The binder covers a mostly helical surface of a carrier domain-containing protein from Pseudomonadota. Methionine, valine, leucine and phenylalanine side chains form a nonpolar patch there, accompanied by serines and acidic residues.

Target sequence: MSSIEEVKGILDATLSLGGRAKRFDRDTALLGALPELDSMAVVSVLTACEERFGFIIEDDEVSGETFATLGSLADFVDGKINEL

Starting binder, a nanobody (VHH) of 125 residues: AVQLQASGGGFVQPGGSLRLSCAASGFTSDGYTIGWFRQAPGKEREFVSAIRWSDGSTYYADSVKGRFTISRDNSKNTVYLQMNSLRAEDTATYYCAALENEGNDRFYSLVFDYWGQGTQVTVSS

Modelled complex:
């Protein structure tokens, strides 16, 4: 089961996008493309994922590539869920 | 522009000590956190320690707690990492980095805005 719809919801709420995330797809660029996704927002998104899905994200598990697109973020989250 | 210069690396025997320095310039406010990260060959960069510039709060990775001490000298805009009881596993290139925010107690390398050149620390018998 893919997490992509839940990740879209986390992005929308955390970044205060007002529903804009509903139109995102796997190829939607995130880091460097969304002005709302600054350094603090990245941490907030990761924290929201930890809380929503019940996993812990270590500092060496994420990179700029993790946040390249919605697809790469969703794939990372799916990977963490599969480790539970 | 923020500039960071790490120095103080070298060769040391297990159980030895080194002190790293990160000379910083170009800050426009005190809302920064300065962090140390390290990267061993073939591994990802990992968090070591951080100090919040505004209030001096310190943070450490579990692997270095009790052995490393981060500190600052505001008069010189310099952050220090005192590394004691060094082990072979501490061998890495050490980088200092700056984050233009101060609200975090979680530190990922991907969120740091500015990076210095690395300084090599080698711990070998």
């Amino acid at each position: 089961m893919s997490s992509i719809e839940e990740v879209k919801g986390i992005l929308d709420a955390t970044l205060s996008l007002g529903g804009r995330a509903k139109r995102f797809d796997r190829d939607t660029a995130l880091l460097g493309a969304l002005p709302e996704l600054d350094s603090m927002a990245v941490v907030s998104v990761l924290t929201a994922c930890e809380e929503r899905f019940g996993f812990i994200i270590e500092d060496d598990e994420v990179s700029g590539e993790t946040f390249a697109t919605l697809g790469s973020l969703a794939d990372f989250v799916d990977g963490k869920i599969n480790e539970l | 522009a923020v500039q960071l210069q790490a120095s103080g690396g070298g060769f040391v025997q297990p159980g030895g000590s080194l002190r790293l320095s990160c000379a910083a310039s170009g800050f426009t406010s005190d809302g920064y956190t300065i962090g140390w990260f390290r990267q061993a060959p073939g591994k990802e960069r990992e968090f070591v320690s951080a100090i919040r510039w505004s209030d001096g709060s310190t943070y450490y990775a579990d692997s270095v707690k009790g052995r490393f001490t981060i500190s600052r000298d505001n008069s010189k805009n310099t952050v220090y990492l005192q590394m004691n009881s060094l082990r072979a596993e501490d061998t890495a290139t050490y980088y200092c980095a700056a984050l233009e925010n101060e609200g975090n107690d979680r530190f990922y390398s991907l969120v740091f805005d500015y990076w210095g050149q690395g300084t090599q620390v080698t711990v070998s018998s």

All structures and binding outcomes described here come from computation rather than measurement. Residues are numbered sequentially along each chain, not by an antibody scheme.

The starting nanobody engages mainly through its third binding loop, CDR3. Its Tyr108, Leu110 and Val111 lie on the nonpolar patch, Asn101 and Asn104 meet target Met40, and Arg106 forms a salt bridge with target Glu50. Framework residues Glu44 and Phe47 rest against target Asp60 and Asp59, respectively. Each design is built on and compared with the template, meaning the best design so far.

## Design 1: N101S/V111L

For N101S/V111L, the predicted outcome is a loss of affinity. In the template, binder Asn101 rests on target Met40, and binder Val111 on target Ser39 and Val42. The swaps shorten the first side chain and lengthen the second, but the variant has no reliable placement to show which matters. Neither is kept.

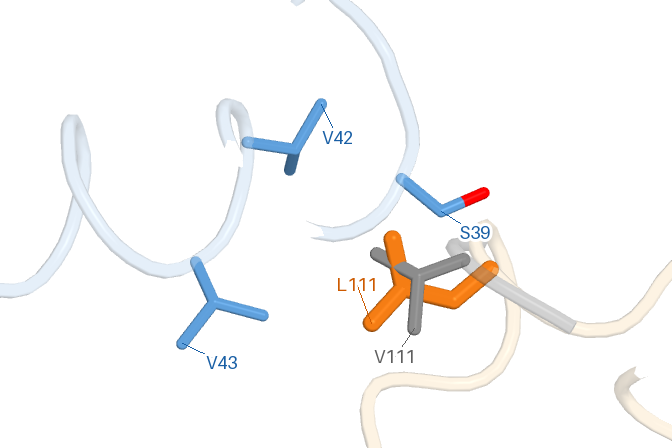
V111L beside target Ser39, Val42 and Val43, with the old side chain in gray, the new one in orange and target residues in blue. Throughout, dashed lines are the polar contacts of just the one model drawn; the text goes by what most predictions agree on, which may be fewer bonds.

## Design 2: N104Y/D113L

In the modelled complex, N104Y/D113L binds less favorably than the template. An aromatic ring replaces the small amide against target Met40, while binder Asp113, a CDR3 residue with no lasting target contact, gives way to an uncharged leucine. The variant's position is uncertain, leaving the cause open.

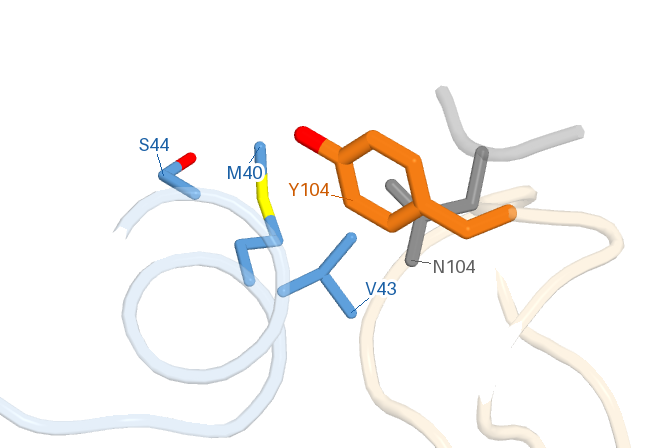
N104Y with target Met40, Val43 and Ser44.

## Design 3: G31R/L99I/N104L

The G31R/L99I/N104L variant is expected to lose affinity. Binder Gly31 in CDR1 has no stable contact, Leu99 in CDR3 grazes target Ser39, and Asn104 lies against target Met40. Leucine is a plausible partner for methionine, but no dependable geometry shows whether they meet. The starting nanobody remains the template.

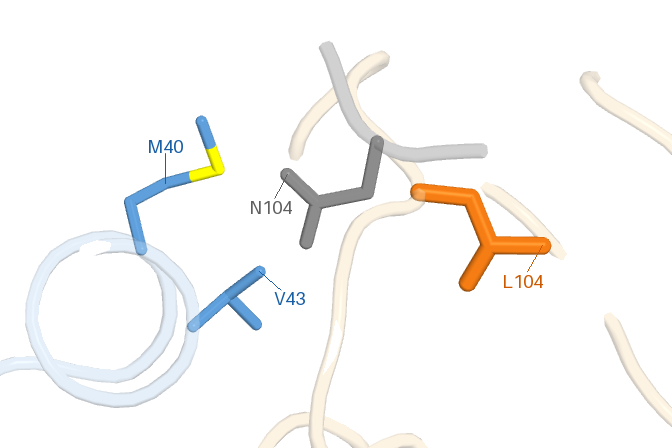
N104L near target Met40 and Val43, with the variant laid onto the earlier design's pose.

## Design 4: S109H/L110F

The prediction for S109H/L110F is a gain of affinity. Binder Ser109 has no persistent partner, whereas His109 lies against target Asp59 and hydrogen-bonds to it through both backbone and side chain. Binder Phe110 keeps the leucine's contacts with target Val42, Val62, Ser63 and Phe67, and also reaches Leu31 and Gly64.

Histidine can donate a hydrogen bond to a carboxylate, and a phenyl ring covers more nonpolar surface than leucine, so either swap could contribute. Both enter the template, in which binder Asn104 now rests on target Val43 and binder Asn101 hydrogen-bonds to target Ser39.

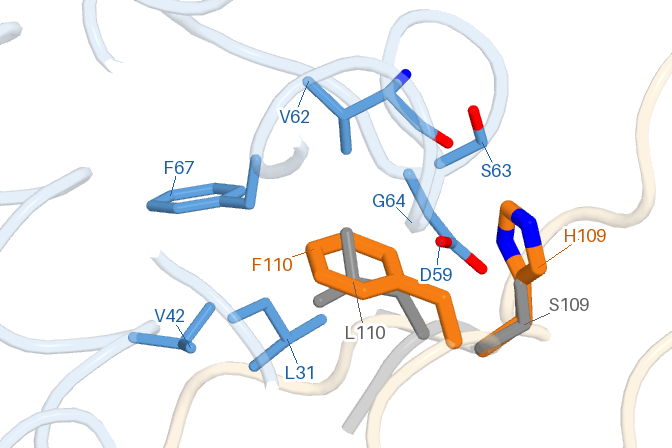
S109H/L110F among target Leu31, Val42, Asp59, Val62 and Phe67.

## Design 5: G103S/N104I/V111F

Modelled with the target, G103S/N104I/V111F binds far less favorably than the template. Binder Gly103 only brushes target Met40, Asn104 meets target Val43, and Val111 sits against target Ser39 and Val42. A ring at position 111 might crowd that site, or replacing glycine might restrict the loop, but no trustworthy structure tests either idea.

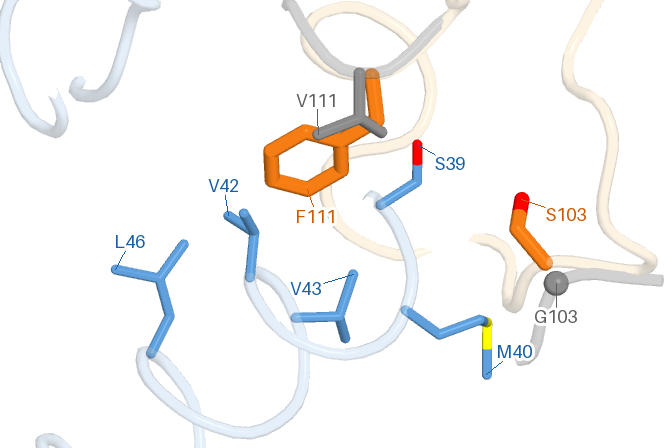
G103S/V111F with target Ser39, Met40, Val42, Val43 and Leu46.

## Design 6: G31R/N104L/H109S

The G31R/N104L/H109S variant is predicted to lose affinity. Binder Arg31 finds no steady partner, while Leu104 spans target Met40 and Val43. Restoring binder Ser109 removes the histidine's hydrogen bonds and packing with target Asp59. Elsewhere, binder Phe47 stops packing against target Asp59, and binder Arg106 against target Val43.

These losses appear to outweigh both the leucine's wider reach and the relief of a like-charge approach between binder Glu46 and target Asp60. The template keeps His109.

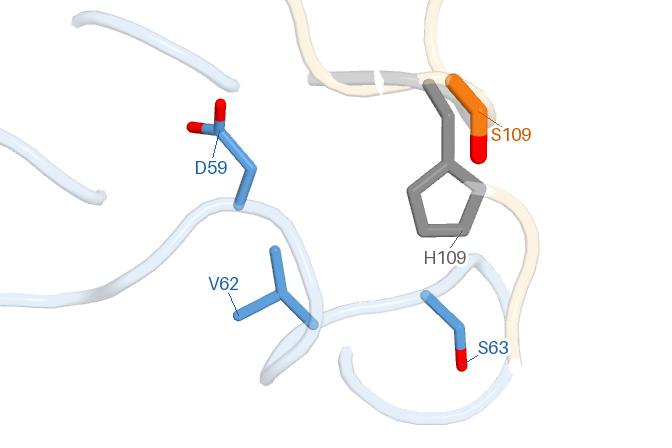
H109S beside target Asp59, Val62 and Ser63.

## Design 7: G103L/Y108F

For G103L/Y108F, the computed outcome is a large loss of affinity. Binder Tyr108 lies across target Val43, Leu46, Asp59 and Val62 and hydrogen-bonds to the backbone of target Ile57. Phenylalanine retains the ring but lacks the hydroxyl, while Leu103 adds bulk near target Met40. The variant cannot be placed with confidence, and either swap could be responsible.

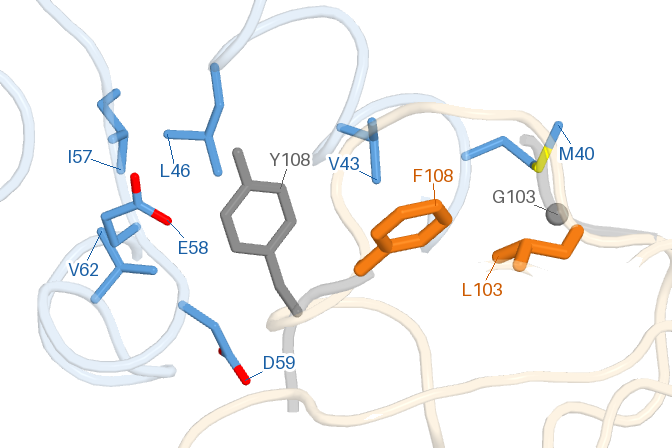
G103L/Y108F near target Met40, Val43, Leu46 and Ile57, with the variant laid onto the earlier design's pose.

## Design 8: N104G/H109T/F110I

In the computed complex, N104G/H109T/F110I binds far less favorably than the template. Every swap shrinks a contacting side chain: binder Asn104 at target Val43, His109 at target Asp59, and Phe110 on the nonpolar patch. Reduced coverage is a plausible cause, although the new contacts are unresolved.

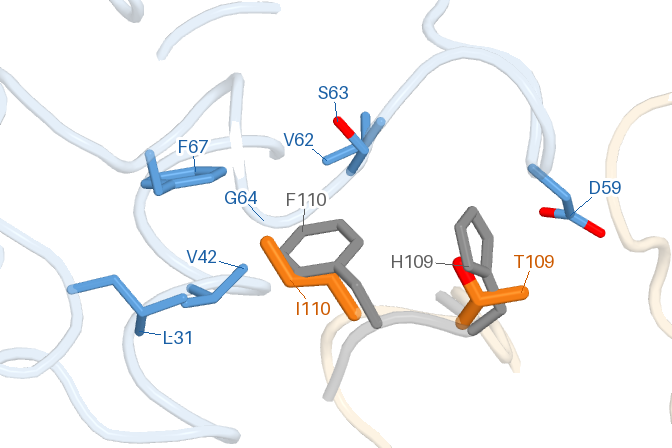
H109T/F110I with target Leu31, Val42, Asp59, Val62 and Phe67.

## Design 9: N101M/G103W/Y108F

The N101M/G103W/Y108F variant is expected to lose much of its affinity. Methionine cannot reproduce binder Asn101's hydrogen bond to target Ser39, tryptophan replaces a glycine that skims target Met40, and position 108 again loses its hydroxyl. No reliable arrangement emerges to separate these effects.

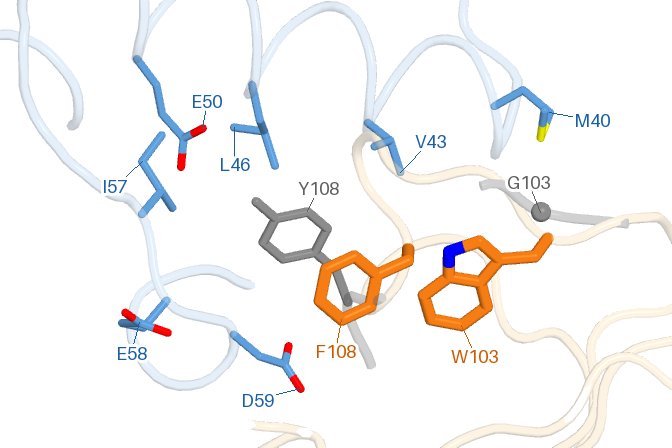
G103W/Y108F near target Met40, Val43, Leu46 and Ile57, with the variant superimposed on the earlier design's pose.

## Design 10: Y108F/V111L

The prediction for Y108F/V111L is a large loss of affinity. Both swaps are conservative: one removes the hydroxyl facing target Ile57, and the other lengthens the side chain on target Ser39 and Val42. The binding mode is uncertain, but the loss occurs even with binder Gly103 intact.

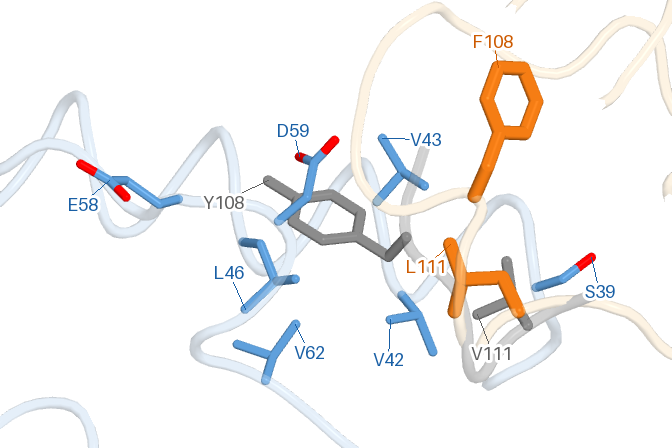
Y108F/V111L among target Ser39, Val42, Val43, Leu46 and Asp59.

## Design 11: E102D/Y108F

Modelled against the target, E102D/Y108F binds far less favorably than the template. Binder Glu102 has no sustained target contact, and aspartate preserves its charge, so suspicion falls on the missing tyrosine hydroxyl. Without a dependable structure, an effect of Asp102 on loop shape cannot be excluded.

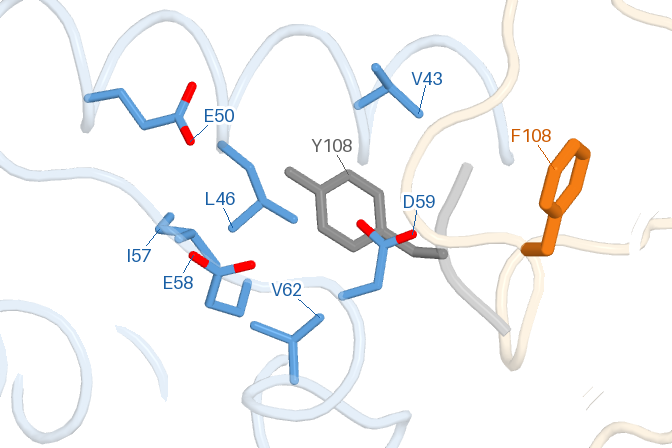
Y108F with target Val43, Leu46, Ile57, Asp59 and Val62.

## Design 12: R52K/N104L

The R52K/N104L variant is predicted to suffer a large loss of affinity. Binder Arg52 in CDR2 makes no regular contact with the target, and lysine keeps its charge. Leucine at position 104 would seem compatible with target Val43. The template's contacts do not explain this result, and the variant's placement is unclear.

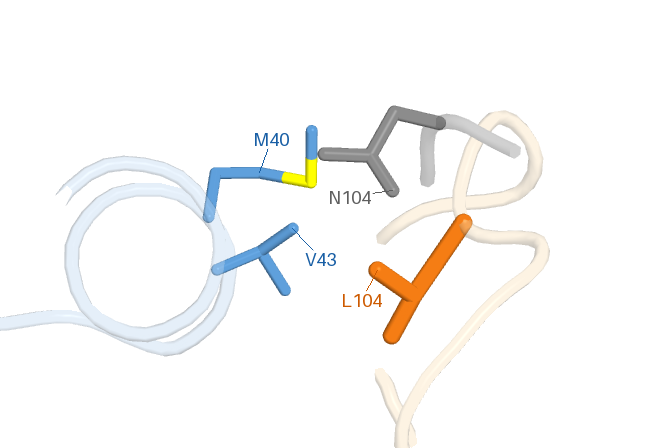
N104L beside target Met40 and Val43.

## Design 13: N104L/Y108F

For N104L/Y108F, the predicted outcome is a large loss of affinity. Both binder positions touch target Val43 in the template, and both lose a polar group. No credible binding geometry results. Y108F has consistently accompanied large losses with varied partners, which suggests that the hydroxyl matters, though the swap is never tested alone.

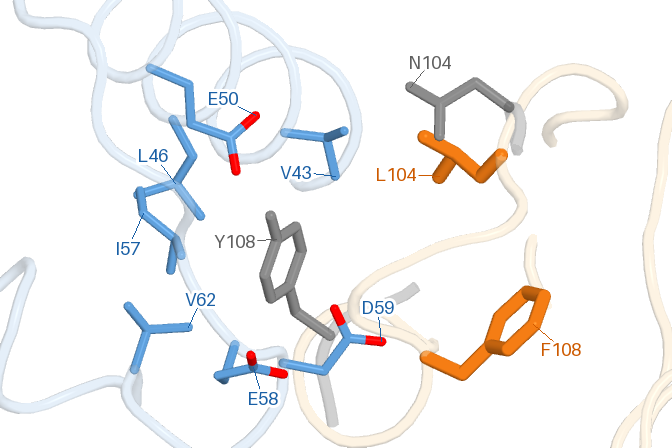
N104L/Y108F with target Val43, Leu46, Ile57 and Asp59.

## Design 14: N104L/D105T/V111L

In the modelled complex, N104L/D105T/V111L binds far more favorably than the template. Binder Leu104 covers target Met40 as well as Val43, matching nonpolar with nonpolar. Binder Leu111 retains the valine's contacts with target Ser39 and Val42, and Thr105, like the aspartate before it, has no steady target partner. Nearby, binder Arg106 gains a hydrogen bond to target Thr47.

Both leucine swaps also occur in losing designs, so their value appears to depend on context. Removing the charge of binder Asp105 may suit this acidic target or let the loop settle differently, but no variant isolates it. All three swaps enter the template, where binder Tyr108 keeps its packing without the hydrogen bond to target Ile57. That bond alone may therefore not explain the apparent preference for tyrosine.

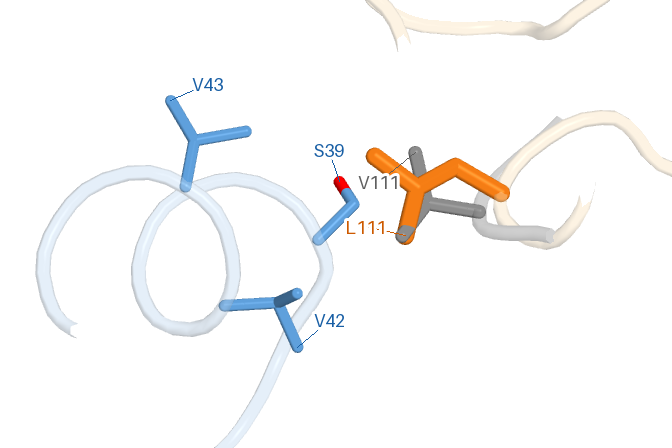
V111L with target Ser39, Val42 and Val43.

## Design 15: G103E/F110L

The G103E/F110L variant is expected to lose much of the new template's affinity. Glutamate puts a charge near target Met40 and removes glycine's flexibility. Leucine replaces the ring that reaches target Leu31 and Gly64. Either could weaken the fit, but the variant's position is too uncertain to tell, and neither swap is kept.

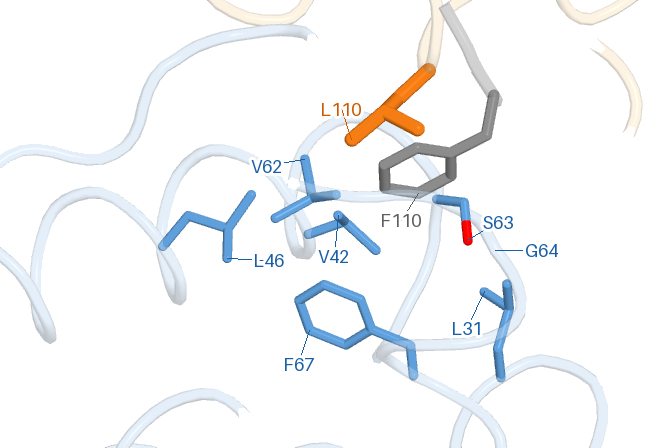
F110L among target Leu31, Val42, Val62, Gly64 and Phe67.

## Design 16: Y108N/H109F/L111H

For Y108N/H109F/L111H, the computed outcome is a large loss of affinity. Binder Asn108 lacks the ring that covers target Val43, Leu46 and Val62. Binder Phe109 offers no side-chain hydrogen bond to target Asp59, and His111 brings a polar ring to the site at target Val42. Each looks like a chemical mismatch, though no reliable structure confirms this. The template is unchanged.

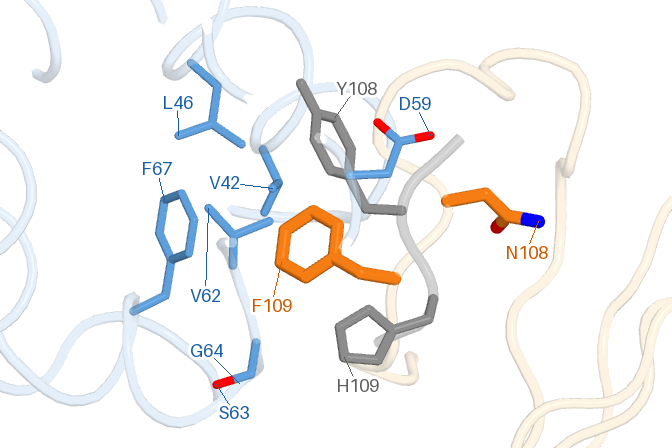
Y108N/H109F with target Val42, Leu46, Asp59 and Val62.

## The resulting interface

The best design overall is design 14, carrying N104L/D105T/S109H/L110F/V111L relative to the start. It is predicted to bind far more favorably than the starting nanobody, with moderate confidence in the modelled interface.

Final sequence: AVQLQASGGGFVQPGGSLRLSCAASGFTSDGYTIGWFRQAPGKEREFVSAIRWSDGSTYYADSVKGRFTISRDNSKNTVYLQMNSLRAEDTATYYCAALENEGLTRFYHFLFDYWGQGTQVTVSS

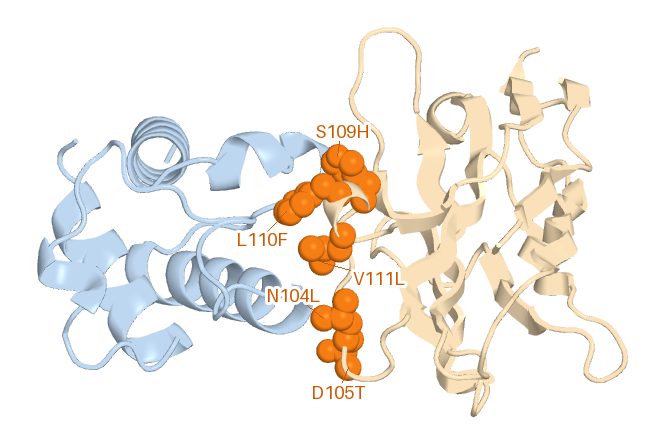
The whole final complex, with the target in pale blue, the binder in pale orange and side chains that differ from the start as orange spheres.

The predictions favor a CDR3 that covers the nonpolar patch and supplies partners for the neighboring acidic residues. At its center are tyrosine at 108 over target Val43, Leu46 and Val62, histidine at 109 hydrogen-bonding to target Asp59, and phenylalanine at 110 against target Leu31, Val42 and Phe67. Leucines at 104 and 111, favored in combination with neutral Thr105, cover target Met40, Val43 and Val42. Binder Arg106 provides a positive charge for target Glu50 and a hydrogen bond to target Thr47, while framework Phe47 supports the contact with target Asp59.

The predictions disfavor combinations that replace binder Gly103, remove the hydroxyl or ring of Tyr108, give up His109, shrink Phe110 or put a ring at position 111. Because every design changes several residues, these preferences are best applied together, as properties of the whole loop.